The target is a YcgL domain-containing protein from Cellvibrionaceae, and the sequence here may be just one domain of it. The site spans helices, strands and loops, mixing hydrophobic side chains with charged and polar ones.

Target sequence: MSNTEKRLVDIYRCKKKEGMYLYINHGEAIEQLPQALQKVFVKAEKAMSLLLHPQRKLANADVHKVMQDLNDVGYYLQLPPKAEVNQQIENAKMPLSNP

Starting nanobody (VHH): QVQLQESGGGLVQPGGSLRLSCAASGFTDPTDWVSWVRQAPGEGREWVSGIFWRLGATDYADSVKGRFTIARDNVKNTLYLLMDSLKSDDTAVYYCAKAPLPRSGSQNAKFDSWGQGTQVTVSS

All structures and binding effects here are computed, not measured. Numbering runs sequentially along each chain rather than following an antibody scheme, and residues belong to the binder unless marked as the target's.

Initially, CDR1 rests on target L77 and L79, CDR2 covers target M20, A36, L37 and K39, and CDR3 lies around target P34, V73 and Y75. Each variant is built on the best design so far, called the reference.

## Variant 1: P30M, R54K, S104Y, S106I

This set appears detrimental to predicted binding. In the reference, P30 sits against target L79 and S104 hydrogen bonds to the backbone of target Q32, while R54 and S106 only graze the surface. The variant has no reliable pose, so no single substitution can be blamed.

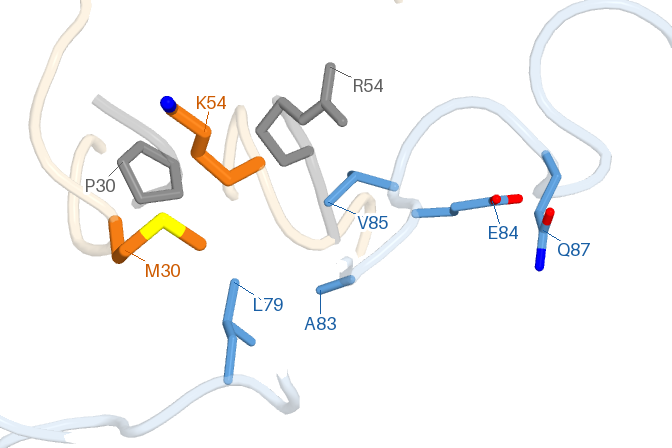
R54K and P30M near target L79 and A83, with old side chains gray, new ones orange and target residues blue. Dashes in these pictures mark polar contacts in a single prediction; a bond that most other predictions lack is treated as absent in the text.

## Variant 2: L55I, L101I

Benchmarked against the reference, this pair ranks higher for predicted binding. I55 keeps the contact with target M20. I101 trades packing against target V73 and Y75 for target P34 and a backbone hydrogen bond to target Y75, both previously supplied by P102. D29 gains a salt bridge to target K65, though it also nears the like-charged target D69. Isoleucine branches closer to the backbone and may seat the loops better. Both substitutions carry forward.

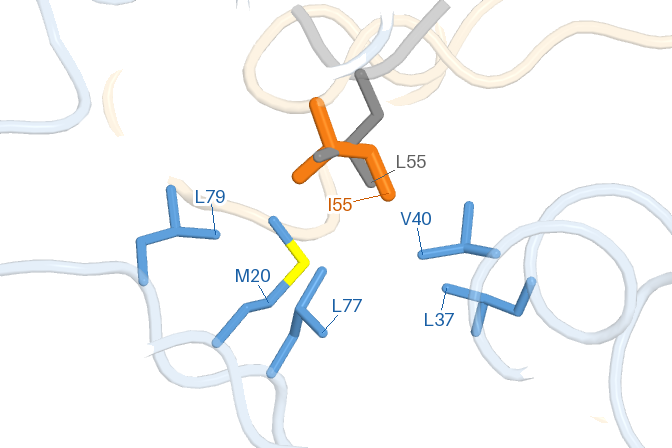
L55I among target M20, L37, V40, L77 and L79.

## Variant 3: P30M, I55S

What these two do to predicted binding is weaken it sharply, leaving no dependable pose. P30 lies against target L77 and L79 in the reference, and I55 against target M20. Serine plausibly covers that greasy surface poorly, while methionine removes proline's backbone constraint.

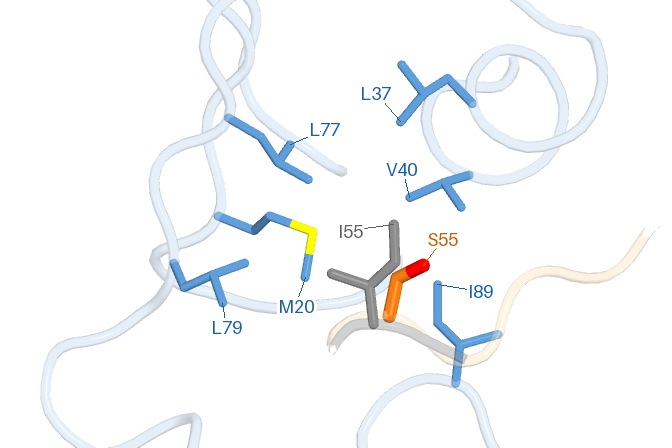
I55S overlaid on the earlier pose, near target M20 and L79.

## Variant 4: A57L, T58E

Here A57L and T58E are examined, and modelled binding is greatly diminished. A57 normally meets target A36, and the T58 backbone hydrogen bonds to target K39. Leucine may crowd this close approach, but the variant cannot be placed well enough to tell.

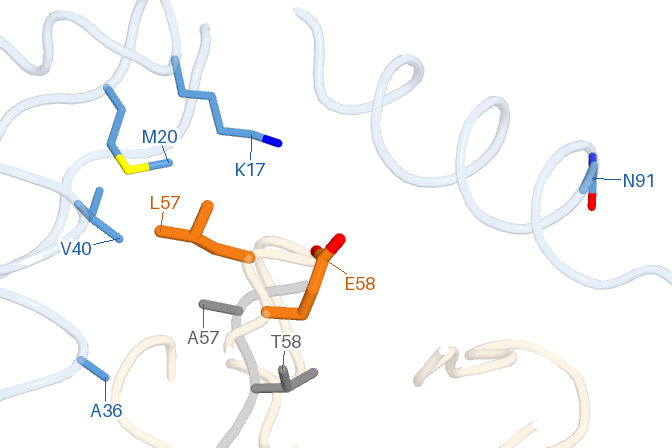
A57L and T58E near target K17, M20, A36 and V40.

## Variant 5: F52E, R54Q, G56S, G105H

Swapping in these four is expected to leave a much weaker binder, with an uncertain pose. In the reference, F52 covers target A36 and L37, R54 leans on target L79, the G56 backbone bonds to target N91, and G105 skims target P34. Putting a carboxylate against a hydrophobic patch is one plausible cost.

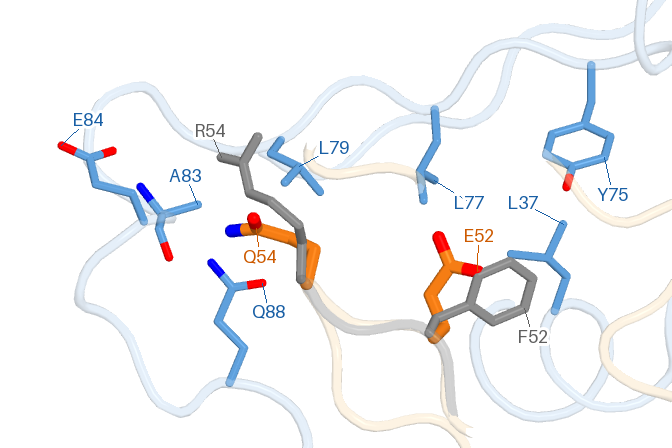
R54Q and F52E overlaid on the earlier pose, near target L37, Y75 and L79.

## Variant 6: S106Y

S106Y is likely an improvement, going by the prediction. Serine has no lasting contact, whereas tyrosine settles against target P34. Aromatic rings pair well with proline, which probably outweighs a lost framework contact with target P95. Y106 joins the reference.

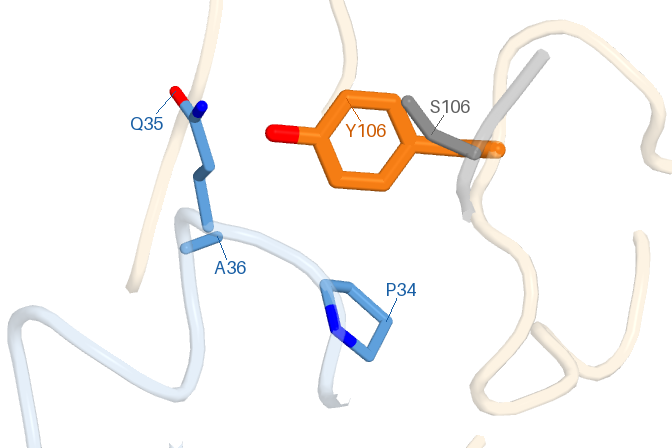
S106Y beside target P34, Q35 and A36.

## Variant 7: P30W, F52V, I55V, D59S

This combination appears highly detrimental to computed binding, and no trustworthy pose emerges. Tryptophan adds bulk where P30 meets target L77 and L79, and the valines shrink the side chains covering target A36, L37 and M20. D59 makes only glancing contact in this reference, so disturbed packing seems the likelier cause.

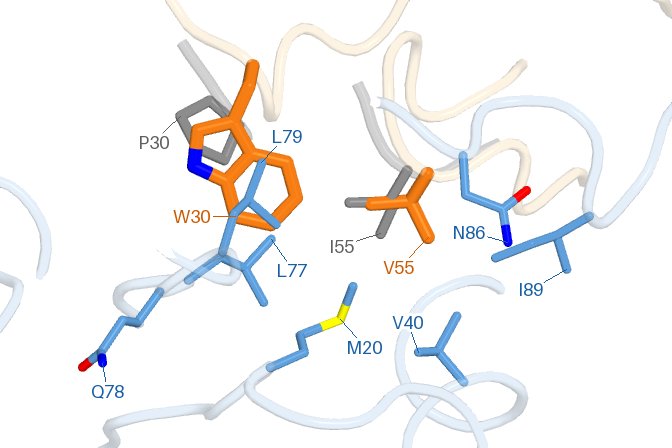
I55V and P30W overlaid on the earlier pose, near target M20, L77 and L79.

## Variant 8: R54M, R103G

Against the reference, this pair ranks far lower for predicted binding. R54 had rested on target L79. R103 had lain against target L33, with a salt bridge to target E28 and a backbone hydrogen bond to target V73. Glycine cannot replace the side-chain contacts and may loosen CDR3, though the new pose is unresolved.

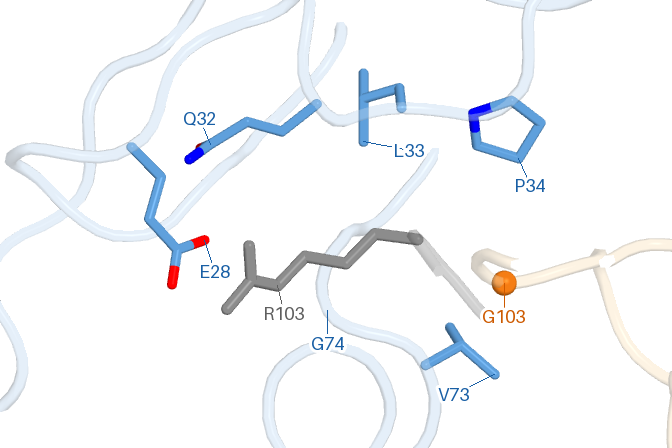
R103G overlaid on the earlier pose, near target E28, L33 and V73.

## Variant 9: R54M, P100K, P102Q, R103G

What these four do to predicted binding is strengthen it greatly. M54 keeps the contact with target L79, K100 stays marginal, Q102 now presses on target V73, and G103 gives up the salt bridge to target E28. The pose shifts: F52 reaches target P34 as Y106 leaves it, and the I55 backbone bonds to target K17.

Only P100K and P102Q separate this from variant 8, so one or both account for the reversal. Removing proline may free CDR3 to adopt a better-fitting shape. All four carry forward.

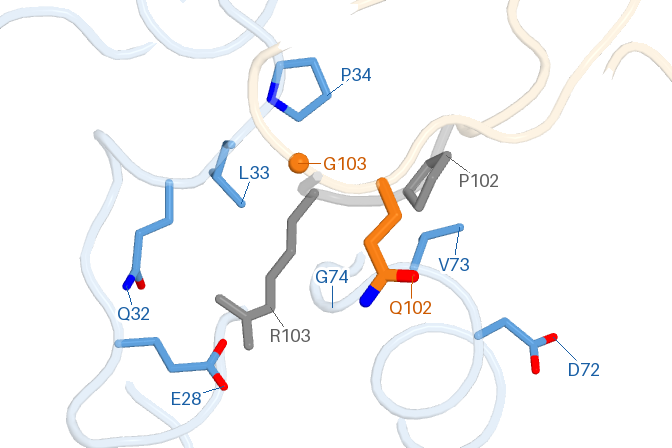
R103G and P102Q near target E28, P34 and V73.

## Variant 10: F52L, T58H, D59S, G103R

Here three CDR2 substitutions accompany the return of R103, and computed binding is greatly diminished. They remove the F52 ring from target P34, A36 and L37, and the D59 charge that pairs with target K39. Arginine may also no longer fit CDR3. No credible pose is available to separate these explanations.

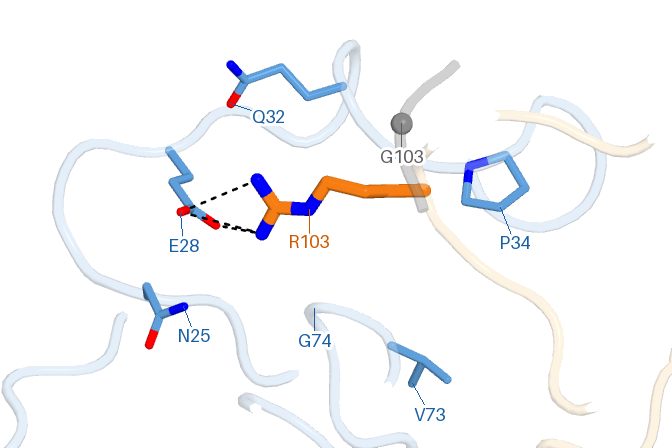
G103R near target E28, Q32 and V73.

## Variant 11: P30L

Swapping in P30L alone is predicted to leave a far weaker binder, with no settled pose. Leucine is hydrophobic too, so the contact with target L77 and L79 probably depends on proline's compact shape or its hold on the CDR1 backbone.

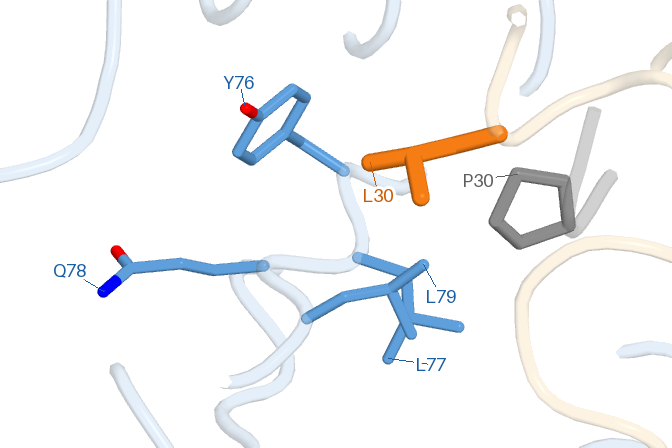
P30L beside target Y76, L77, Q78 and L79.

## Variant 12: T31G, I101L

This pair is likely a wash for modelled binding. G31 loosens the contact with target Y75, while L101 reproduces isoleucine's contacts with target P34 and Y75. K100 gains a salt bridge to target D69 but approaches target K65, and T58 loses its bond to target K39. These changes may cancel, and the reference stays.

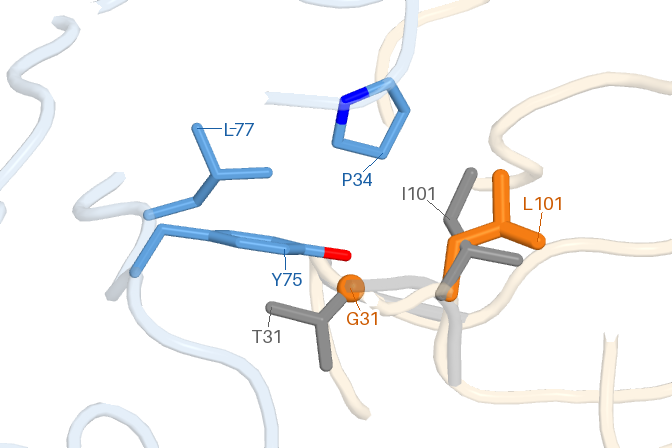
I101L and T31G near target P34, Y75 and L77, with the old binder overlaid on the new pose.

## Variant 13: G103L

G103L appears detrimental to predicted binding. Glycine hardly reaches the target, whereas leucine nestles against target Q32, L33 and G74, and Q102 and Y106 gain contacts too. The contacts do not explain the loss, though the loop may need glycine's backbone freedom.

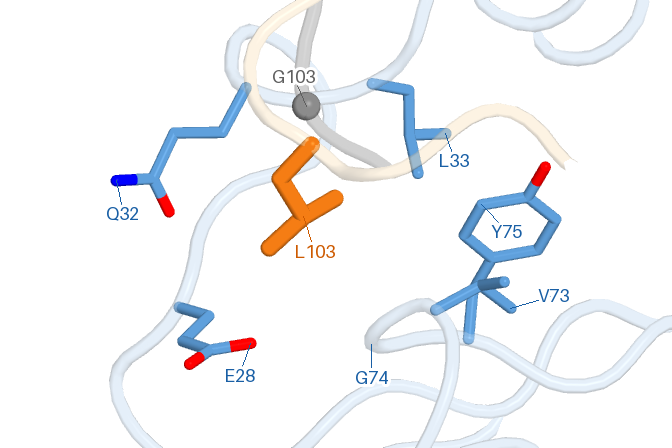
G103L near target Q32, L33 and G74, with the old binder overlaid on the new pose.

## Variant 14: I55E

Compared with the reference, I55E ranks far lower for predicted binding and cannot be placed reliably. Isoleucine covers target M20, and glutamate would presumably pay heavily to shed water there, even with target K17 nearby.

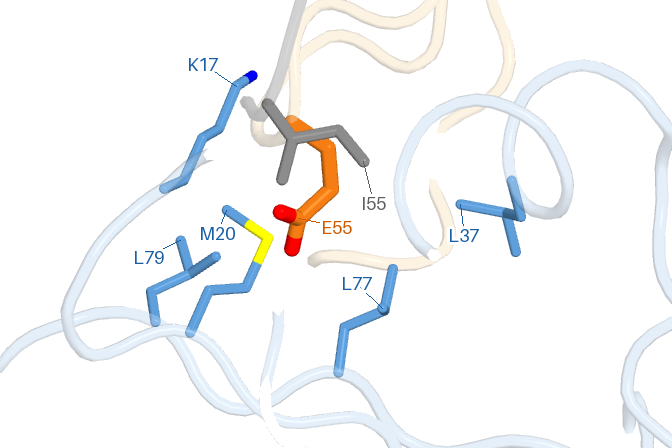
I55E overlaid on the earlier pose, near target K17, M20 and L37.

## Variant 15: Q102I, S104F

What this pair does to computed binding is weaken it. I102 meets target V73 as glutamine does, and K100 joins it there. F104 replaces serine's light contacts with a backbone hydrogen bond to target Q32. The contacts offer no clear cause, but the phenyl ring may be poorly buried in these largely polar surroundings.

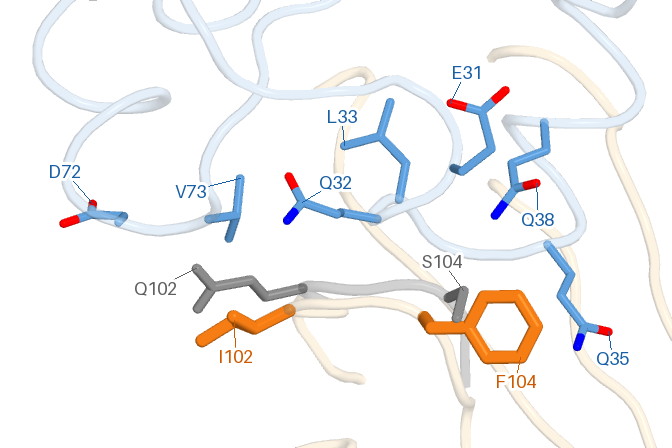
S104F and Q102I near target Q32, Q35 and V73, with the old binder overlaid on the new pose.

## Variant 16: F52I, D59E

Here F52I and D59E are examined, and predicted binding is greatly diminished. I52 still meets target A36 and L37 but misses target P34. E59 keeps the salt bridge to target K39 and adds contacts with target Q35 and A36. Meanwhile, W33 loses target A36 and T58 loses its bond to target K39. Either the missing ring or the longer acid could be unsettling its neighbors.

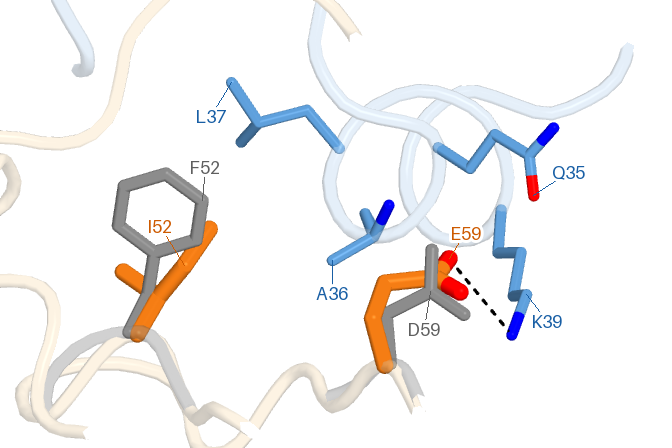
F52I and D59E near target Q35, A36, L37 and K39, with the old binder overlaid on the new pose.

## What the predictions favor

The best design is variant 9, predicted to bind far better than the start. It carries R54M, L55I, P100K, L101I, P102Q, R103G and S106Y.

Final sequence: QVQLQESGGGLVQPGGSLRLSCAASGFTDPTDWVSWVRQAPGEGREWVSGIFWMIGATDYADSVKGRFTIARDNVKNTLYLLMDSLKSDDTAVYYCAKAKIQGSGYQNAKFDSWGQGTQVTVSS

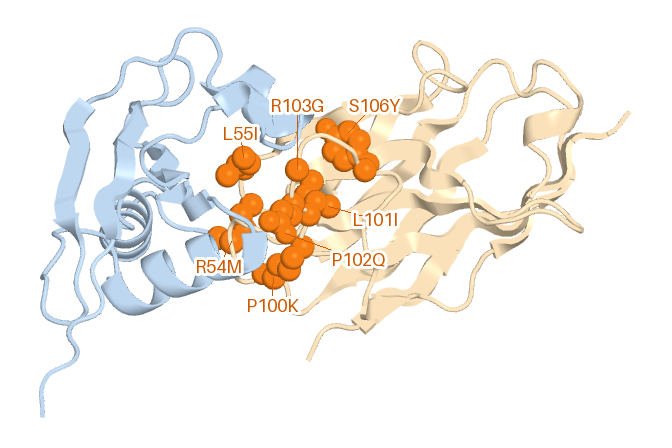
The final complex, with the target pale blue, the binder pale orange and side chains that differ from the start as orange spheres.

The predictions favor closely fitted hydrophobic contacts: proline at 30 against target L77 and L79, isoleucine at 55 against target M20, and isoleucine or apparently leucine at 101 against target P34. They also favor keeping aromatic F52 over target P34, A36 and L37, small A57 beside it, and T58 and D59 engaging target K39, although these four are only ever changed in combinations.

In CDR3, they favor tyrosine at 106, which ends up hydrogen bonding to the backbone of target Q35 and A36. Glycine at 103 is favored when K100 and Q102 accompany it.

The things to avoid are larger side chains at 30, charge or probably any polar group at 55, and bulk at 103 in the remodelled loop, even when it adds contacts.